# Reading a nanobody interface on a PKHD-type hydroxylase

A strand tryptophan, with a loop carrying two consecutive aspartates nearby, was the landmark of this site on the Fe2OG dioxygenase domain of Tgr7_2199, a PKHD-type hydroxylase from Thioalkalivibrio sulfidiphilus. The binder was a 122-residue nanobody. Every structure and outcome here reflects a computed view of the interface, with nothing measured at the bench.

Target sequence: KLSGAFFARYLPGMQYGAHVDDPVMGPEGGRYRTDVSVTVFIGEPQSYEGGELVVETDFGEQQVKLPAGHAVIYPSSSLHRVSPVTGGERLVAVAWAES

Starting nanobody: QVQLVESGGGSVQPGESLRLSCQASGRGANLEAMAWYRQAPGKQRELVARIFRSGVELYGDSAWGRFTISRDNTRNTVYLQMTSLNVEDTAVYYCNGNHSRSMRGGGGYGYWGRGTQVTVSS

The two are predicted to dock like this:
């Protein structure tokens, strides 16, 4: 099951610190499990500076900054962060799914 | 103890705009996250938008493209600029604030305002 999309917008000077995603989403009475995090890139990578999604994996940190319309899928339990945006605007849609 | 007070609600016609404001006051009013939720008759309360102290904005599907959230950290105030309103936007809009840095967690926790009515009708 895939959650509805939420749209996240970063302007210059913004970042998101290292964290893992909540394994359960939704309001009381409508909660559901989330095993997988999904990020869909909306802005083109050359339209903003910085703003890489950094995911910790068994093979080290992976930096992800994909073309518009592309998605990355990673375990919600993975430590991840968004590096500082230093120019332009980082726009992504985020969603979560049960695996 | 944090108090949240909304203002700016009212009645408008489809296609018009409204700007909501919510001011936090009291001990601890420097909240990590501030958000707008809404509840239409017969529906569950849903996240409209959230903004963090850092300025990062998060929008629910219903708000994307039409609404803009912003905050003034020196006044502990959050705003929701609503444009292109339609009848489905009719709801009580609630201000929420908490100390969570979670982008999708923490919803429903923290402090709540009493709500402000927005009515869109022709």

Numbering runs sequentially along each chain rather than by an antibody scheme. Initially, binder CDR2 residues Glu57 and Tyr59 paired backbone to backbone with target Arg9 and Phe7. CDR3 lay against target Tyr16, Asp21, Asp22, Met25 and the tryptophan, Trp96.

## CDR2 and the target strand

The first candidate, Tyr59Pro, came out far behind the starting design in predicted affinity. Binder Tyr59 had made a backbone hydrogen bond with target Phe7, whereas the variant could not be placed reliably on the target. Proline lacks an amide hydrogen and restricts the backbone, so it probably disrupted the strand pairing.

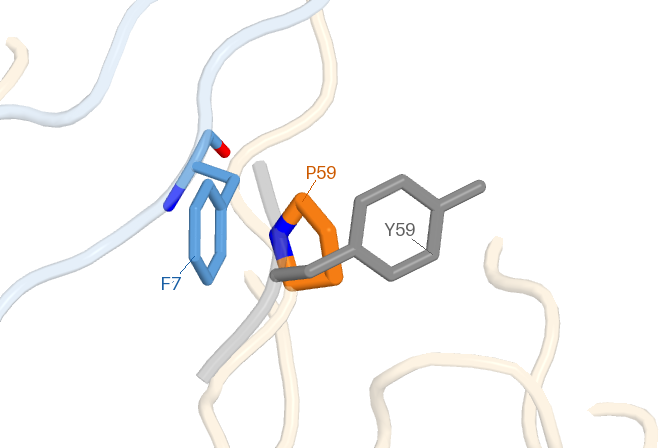
Tyr59Pro beside target Phe7, with the old side chain in gray, the new one in orange and the target in blue. The close-ups each come from a single predicted structure, whose polar contacts are dashed; a bond that most other predictions lack is treated as absent in the text.

For Ser54His, the predicted change in binding was a decrease. Binder Ser54 had grazed target Met14 and Gln15, and histidine grazed only Met14. Such faint contacts did not explain the loss well.

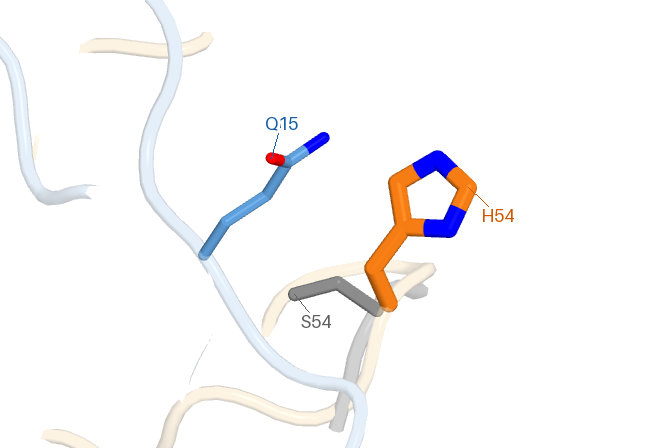
Ser54His beside target Gln15.

Modelled binding by Tyr59Arg/Ser102Arg resembled that of the starting design, which remained the current lead. Binder Arg59 kept the backbone bond to target Phe7 but brought a positive charge near target Arg9. Binder Arg102 formed a salt bridge with target Asp22, where serine had only brushed target Tyr16. Attraction and repulsion may have cancelled, though neither replacement was tested alone.

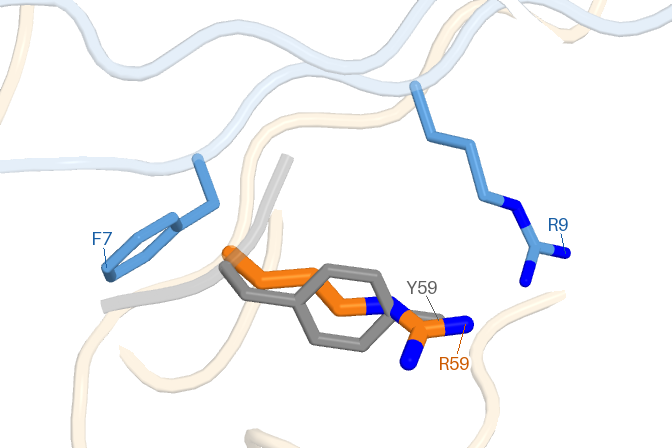
Tyr59Arg with target Phe7 and Arg9.

Predicted affinity for Val56Tyr went down sharply. Binder Val56 had nestled against target Tyr10 and Met14, but with tyrosine no dependable bound arrangement emerged. The ring was probably too large for a spot right beside the paired backbones.

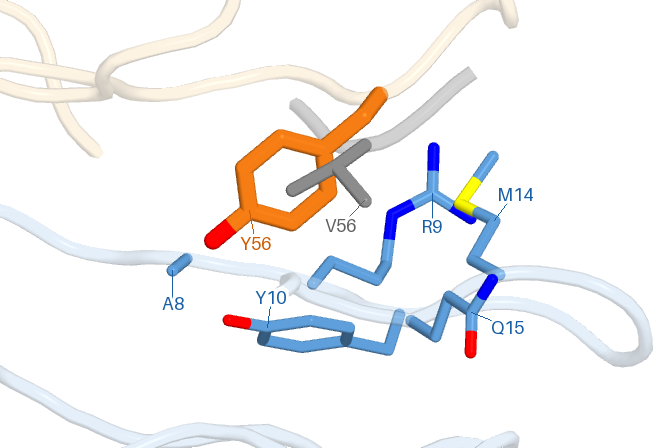
Val56Tyr among target Ala8, Arg9, Tyr10, Met14 and Gln15.

## CDR3 and the acidic loop

With Arg104Glu, computed affinity was higher than the starting design's, and this candidate became the current lead. Binder Arg104 had lain across target Asp21, Asp22, Met25 and Trp96, and glutamate kept only the last two. Elsewhere, binder Ser102 gained a hydrogen bond to target Asp22, and binder Phe52 settled against target Tyr16. Charge alone would have favored arginine beside two aspartates, so removing its bulk may have let the neighbors seat better.

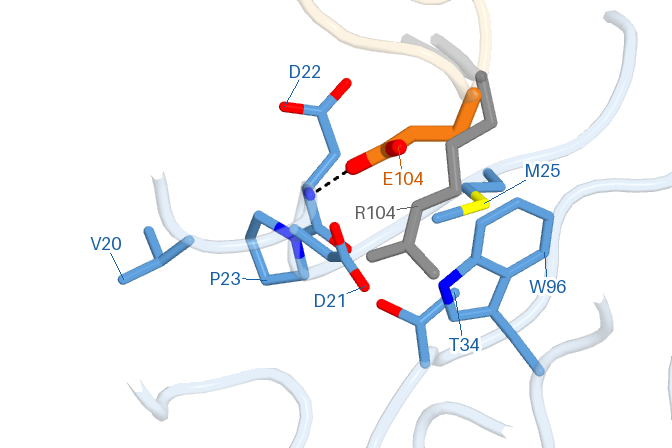
Arg104Glu with target residues including Asp21, Asp22, Met25 and Trp96.

Ser54Glu/Glu104Phe yielded a binder expected to grip less firmly than the current lead. Binder Phe104 kept the contacts with target Met25 and Trp96 and added Phe6, while binder Glu54, like serine, only skimmed target Met14 and Gln15. The extra hydrophobic contact brought no net benefit, and neither replacement could be singled out.

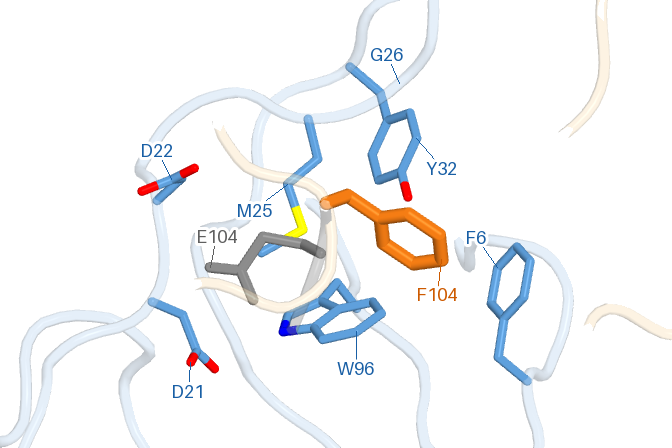
Glu104Phe with target residues including Phe6, Met25, Tyr32 and Trp96.

The predicted affinity of Arg101Met/Gly105Pro came out ahead of the current lead's, and both replacements were carried forward. Binder Met101 retained the backbone hydrogen bond to target Tyr16 and added packing against it, a good use of a flexible, nonpolar side chain. Binder Pro105 lightly touched target Asp22, Gly26 and Arg31, where glycine had no lasting contact, and may have stiffened the loop. Binder Glu104 also gained a hydrogen bond to target Tyr32, and framework Gln44 met target Gly29. The credit belonged to the pair.

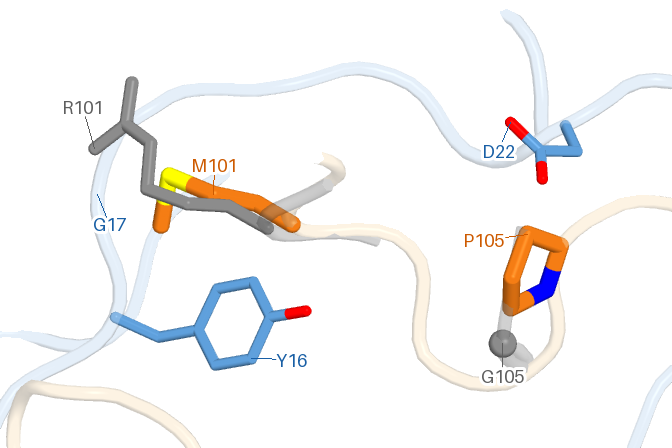
Arg101Met/Gly105Pro with target Tyr16, Gly17 and Asp22.

Ser102Ile registered a decrease in predicted binding. Isoleucine rested against target Asp22 but could not replace serine's hydrogen bond, and binder Gln44 lost its packing with target Gly29. Putting hydrocarbon beside a carboxylate in place of a hydroxyl was a likely cost.

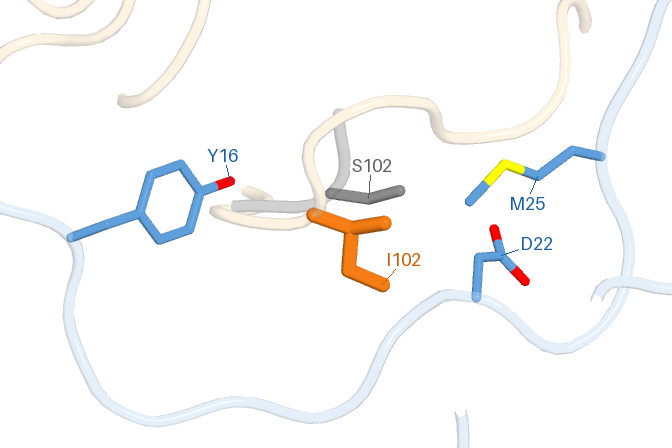
Ser102Ile with target Tyr16, Asp22 and Met25.

## The strand pairing and the binder's glycines

Modelled binding by Tyr59Met/Gly107Lys trailed the current lead by a wide margin. Binder Met59 kept the backbone bond to target Phe7. Binder Lys107 formed a salt bridge with target Asp22, replacing glycine's glancing contacts with target Gly26, Glu28 and Arg31. However, binder Gln44 lost its hydrogen bond and packing with target Gly29, and binder Glu57 stopped packing against target Arg9. The new salt bridge may have come at the expense of the wider fit.

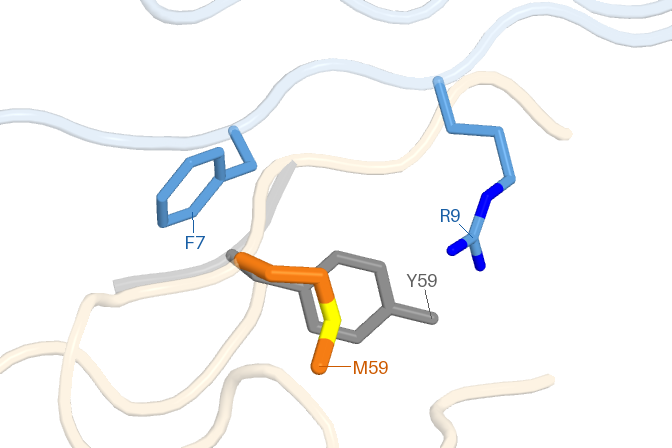
Tyr59Met with target Phe7 and Arg9.

Predicted affinity for Tyr59His stayed about the same, and tyrosine was retained. The backbone bond to target Phe7 survived, and binder Pro105 gained contact with target Phe6, although links to target Gly29 and Tyr32 dropped away. Alongside the proline result, this suggested that the backbone at binder position 59 mattered more than tyrosine itself.

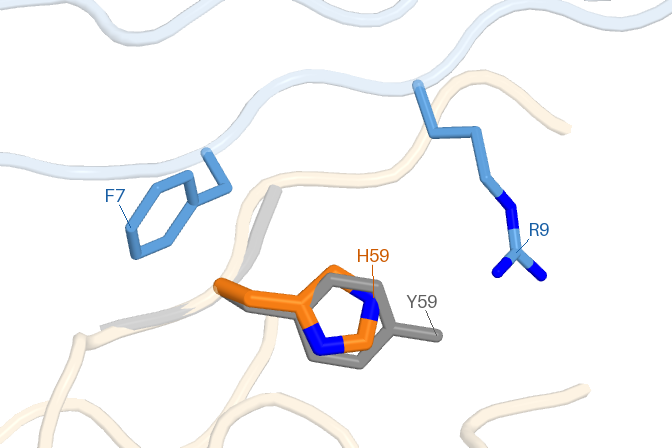
Tyr59His with target Phe7 and Arg9.

For Gly55Asn/Ser102Thr, computed affinity was lower than the current lead's. Binder Asn55 pressed against target Met14, which glycine had hardly touched, and binder Thr102 kept the hydrogen bond to target Asp22 while adding packing. Binder Gln44 lost its hold on target Gly29. Either replacement could have been responsible.

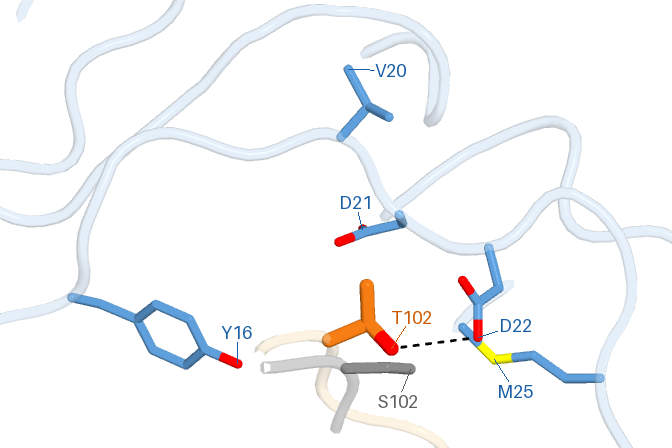
Ser102Thr with target Tyr16, Val20, Asp21, Asp22 and Met25.

Gly55Tyr gave a binder predicted to hold the target much less firmly. Tyrosine made fuller contact with target Met14, but binder Gln44 let go of target Gly29 and binder Glu57 lost its packing against target Arg9. Glycine may have allowed a turn or a close approach that a bulky side chain prevented.

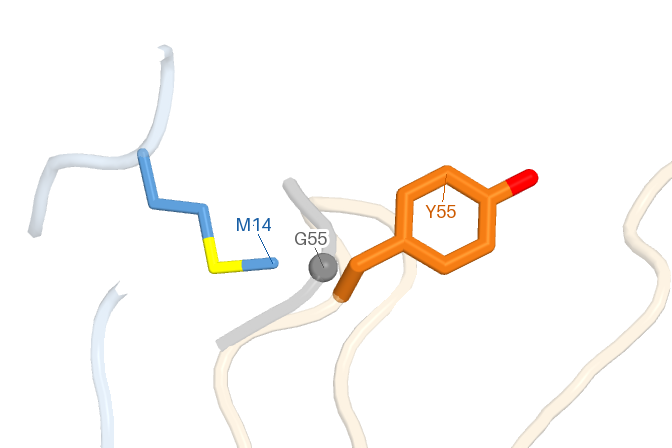
Gly55Tyr beside target Met14.

Ser102Ile/Gly108Ala came out behind the current lead in predicted affinity. Binder Ile102 again exchanged the hydrogen bond to target Asp22 for packing, and binder Ala108 lost glycine's faint contact with target Glu28. Since isoleucine alone had already been unfavorable, alanine's effect remained unclear.

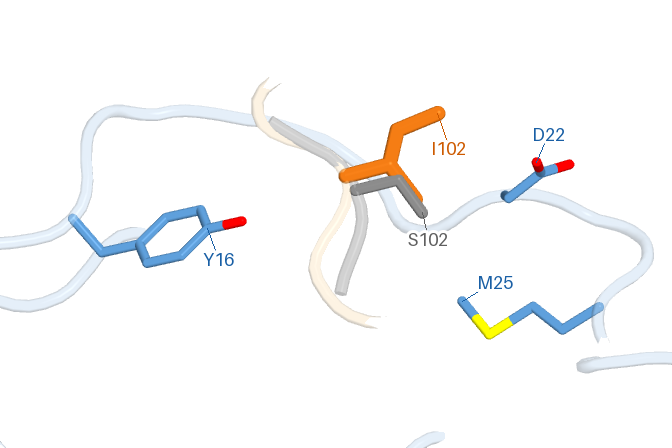
Ser102Ile with target Tyr16, Asp22 and Met25.

## The target's tyrosines and tryptophan

The computed change in binding for Val56Pro was an increase, making it the current lead. Valine had contacted target Tyr10 and Met14, whereas proline sat against target Tyr10 and Tyr16. Binder Ser54 gained a backbone hydrogen bond with target Gln15 and binder Met101 reached target Gly17, although the Gln44 contacts with target Gly29 were lost. Proline often packs well against aromatic rings, and here it may also have shaped the CDR2 turn for the new bond.

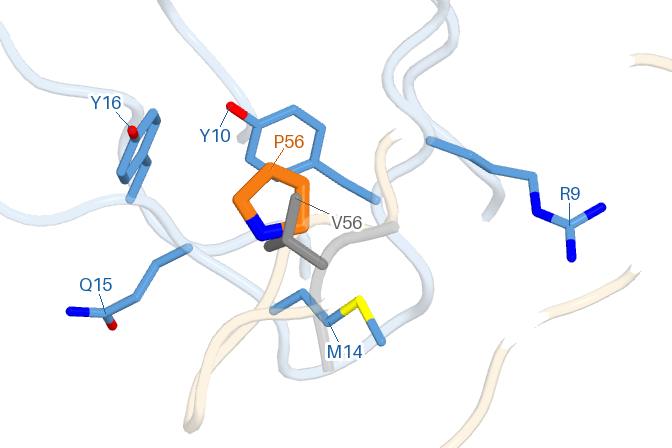
Val56Pro among target Arg9, Tyr10, Met14, Gln15 and Tyr16.

Predicted binding by Pro56Met fell far short of the current lead, so proline stayed. Methionine touched the same two target tyrosines, but the new contacts with target Gln15 and Gly17 disappeared. This suggested that proline's compact shape and backbone constraint counted for more than simply reaching the rings.

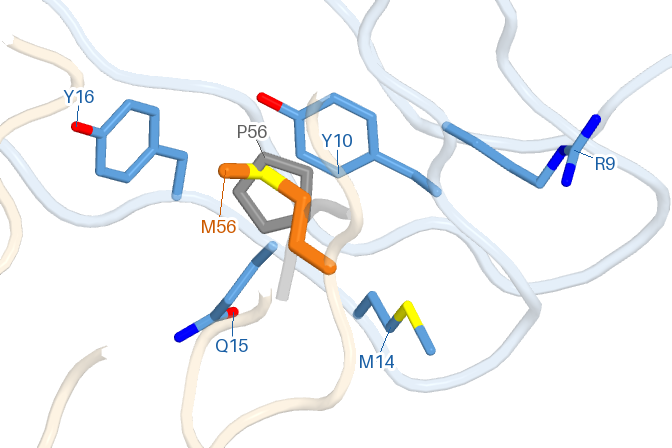
Pro56Met among target Arg9, Tyr10, Met14, Gln15 and Tyr16.

Predicted affinity for Met103Pro went up, and the replacement was kept. Binder Met103 had contacted target Tyr16 and Trp96, while proline tucked against target Asp21, Met25 and Trp96. Binder Ser102 added a hydrogen bond to the backbone of target Asp22, binder Met101 reached target His19, and binder Gln44 returned to target Gly29, though binder Glu104 left target Met25. A more constrained CDR3 plausibly positioned several residues at once.

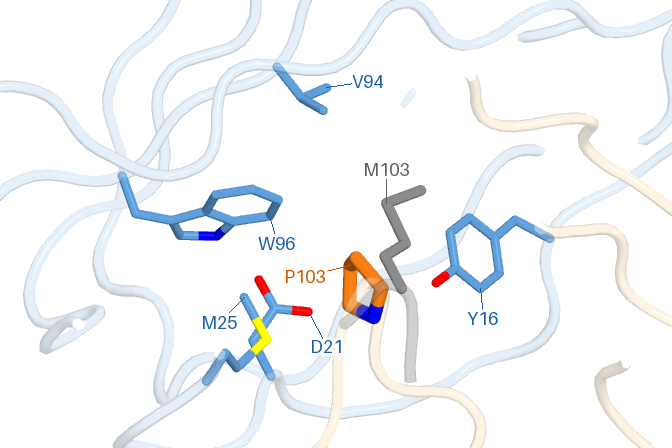
Met103Pro with target Tyr16, Asp21, Met25, Val94 and Trp96.

## The interface as a whole

The best design overall was Val56Pro/Arg101Met/Met103Pro/Arg104Glu/Gly105Pro, predicted to bind far better than the starting nanobody and modelled with a confident interface.

Final nanobody: QVQLVESGGGSVQPGESLRLSCQASGRGANLEAMAWYRQAPGKQRELVARIFRSGPELYGDSAWGRFTISRDNTRNTVYLQMTSLNVEDTAVYYCNGNHSMSPEPGGGYGYWGRGTQVTVSS

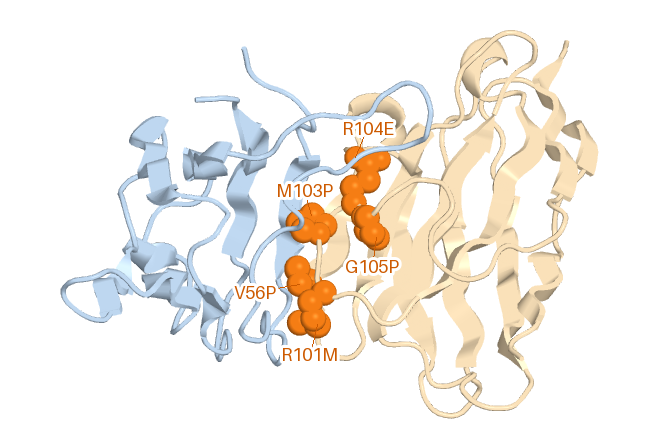
The whole final complex, with the target in pale blue, the binder in pale orange and the side chains that differ from the start as orange spheres.

In CDR2, the predictions favored backbone pairing from binder positions 54, 57 and 59 to target Gln15, Arg9 and Phe7, with serine at 54, glycine at 55 and a proline at 56 against target Tyr10 and Tyr16. Binder Glu57 supplied a salt bridge to target Arg9, while the hydrophobic framework residues Leu47 and Trp64 covered target Phe6, Phe7 and Leu91; those three binder positions were never varied.

In CDR3, they favored a small hydrogen-bond donor at 102 for target Asp22, proline at 103 against target Trp96, and glutamate at 104, which ended up hydrogen-bonded to target Tyr32 and, through its backbone, Gly26. Methionine at 101, lying along target Tyr16, was favored together with proline at 105.

They argued against proline at binder position 59, bulky side chains at 54 through 56, and isoleucine at 102. An extra salt bridge or aromatic contact was no guarantee of a predicted gain, and the modelled target seemed to prefer compact residues that left the surrounding hydrogen bonds well aligned.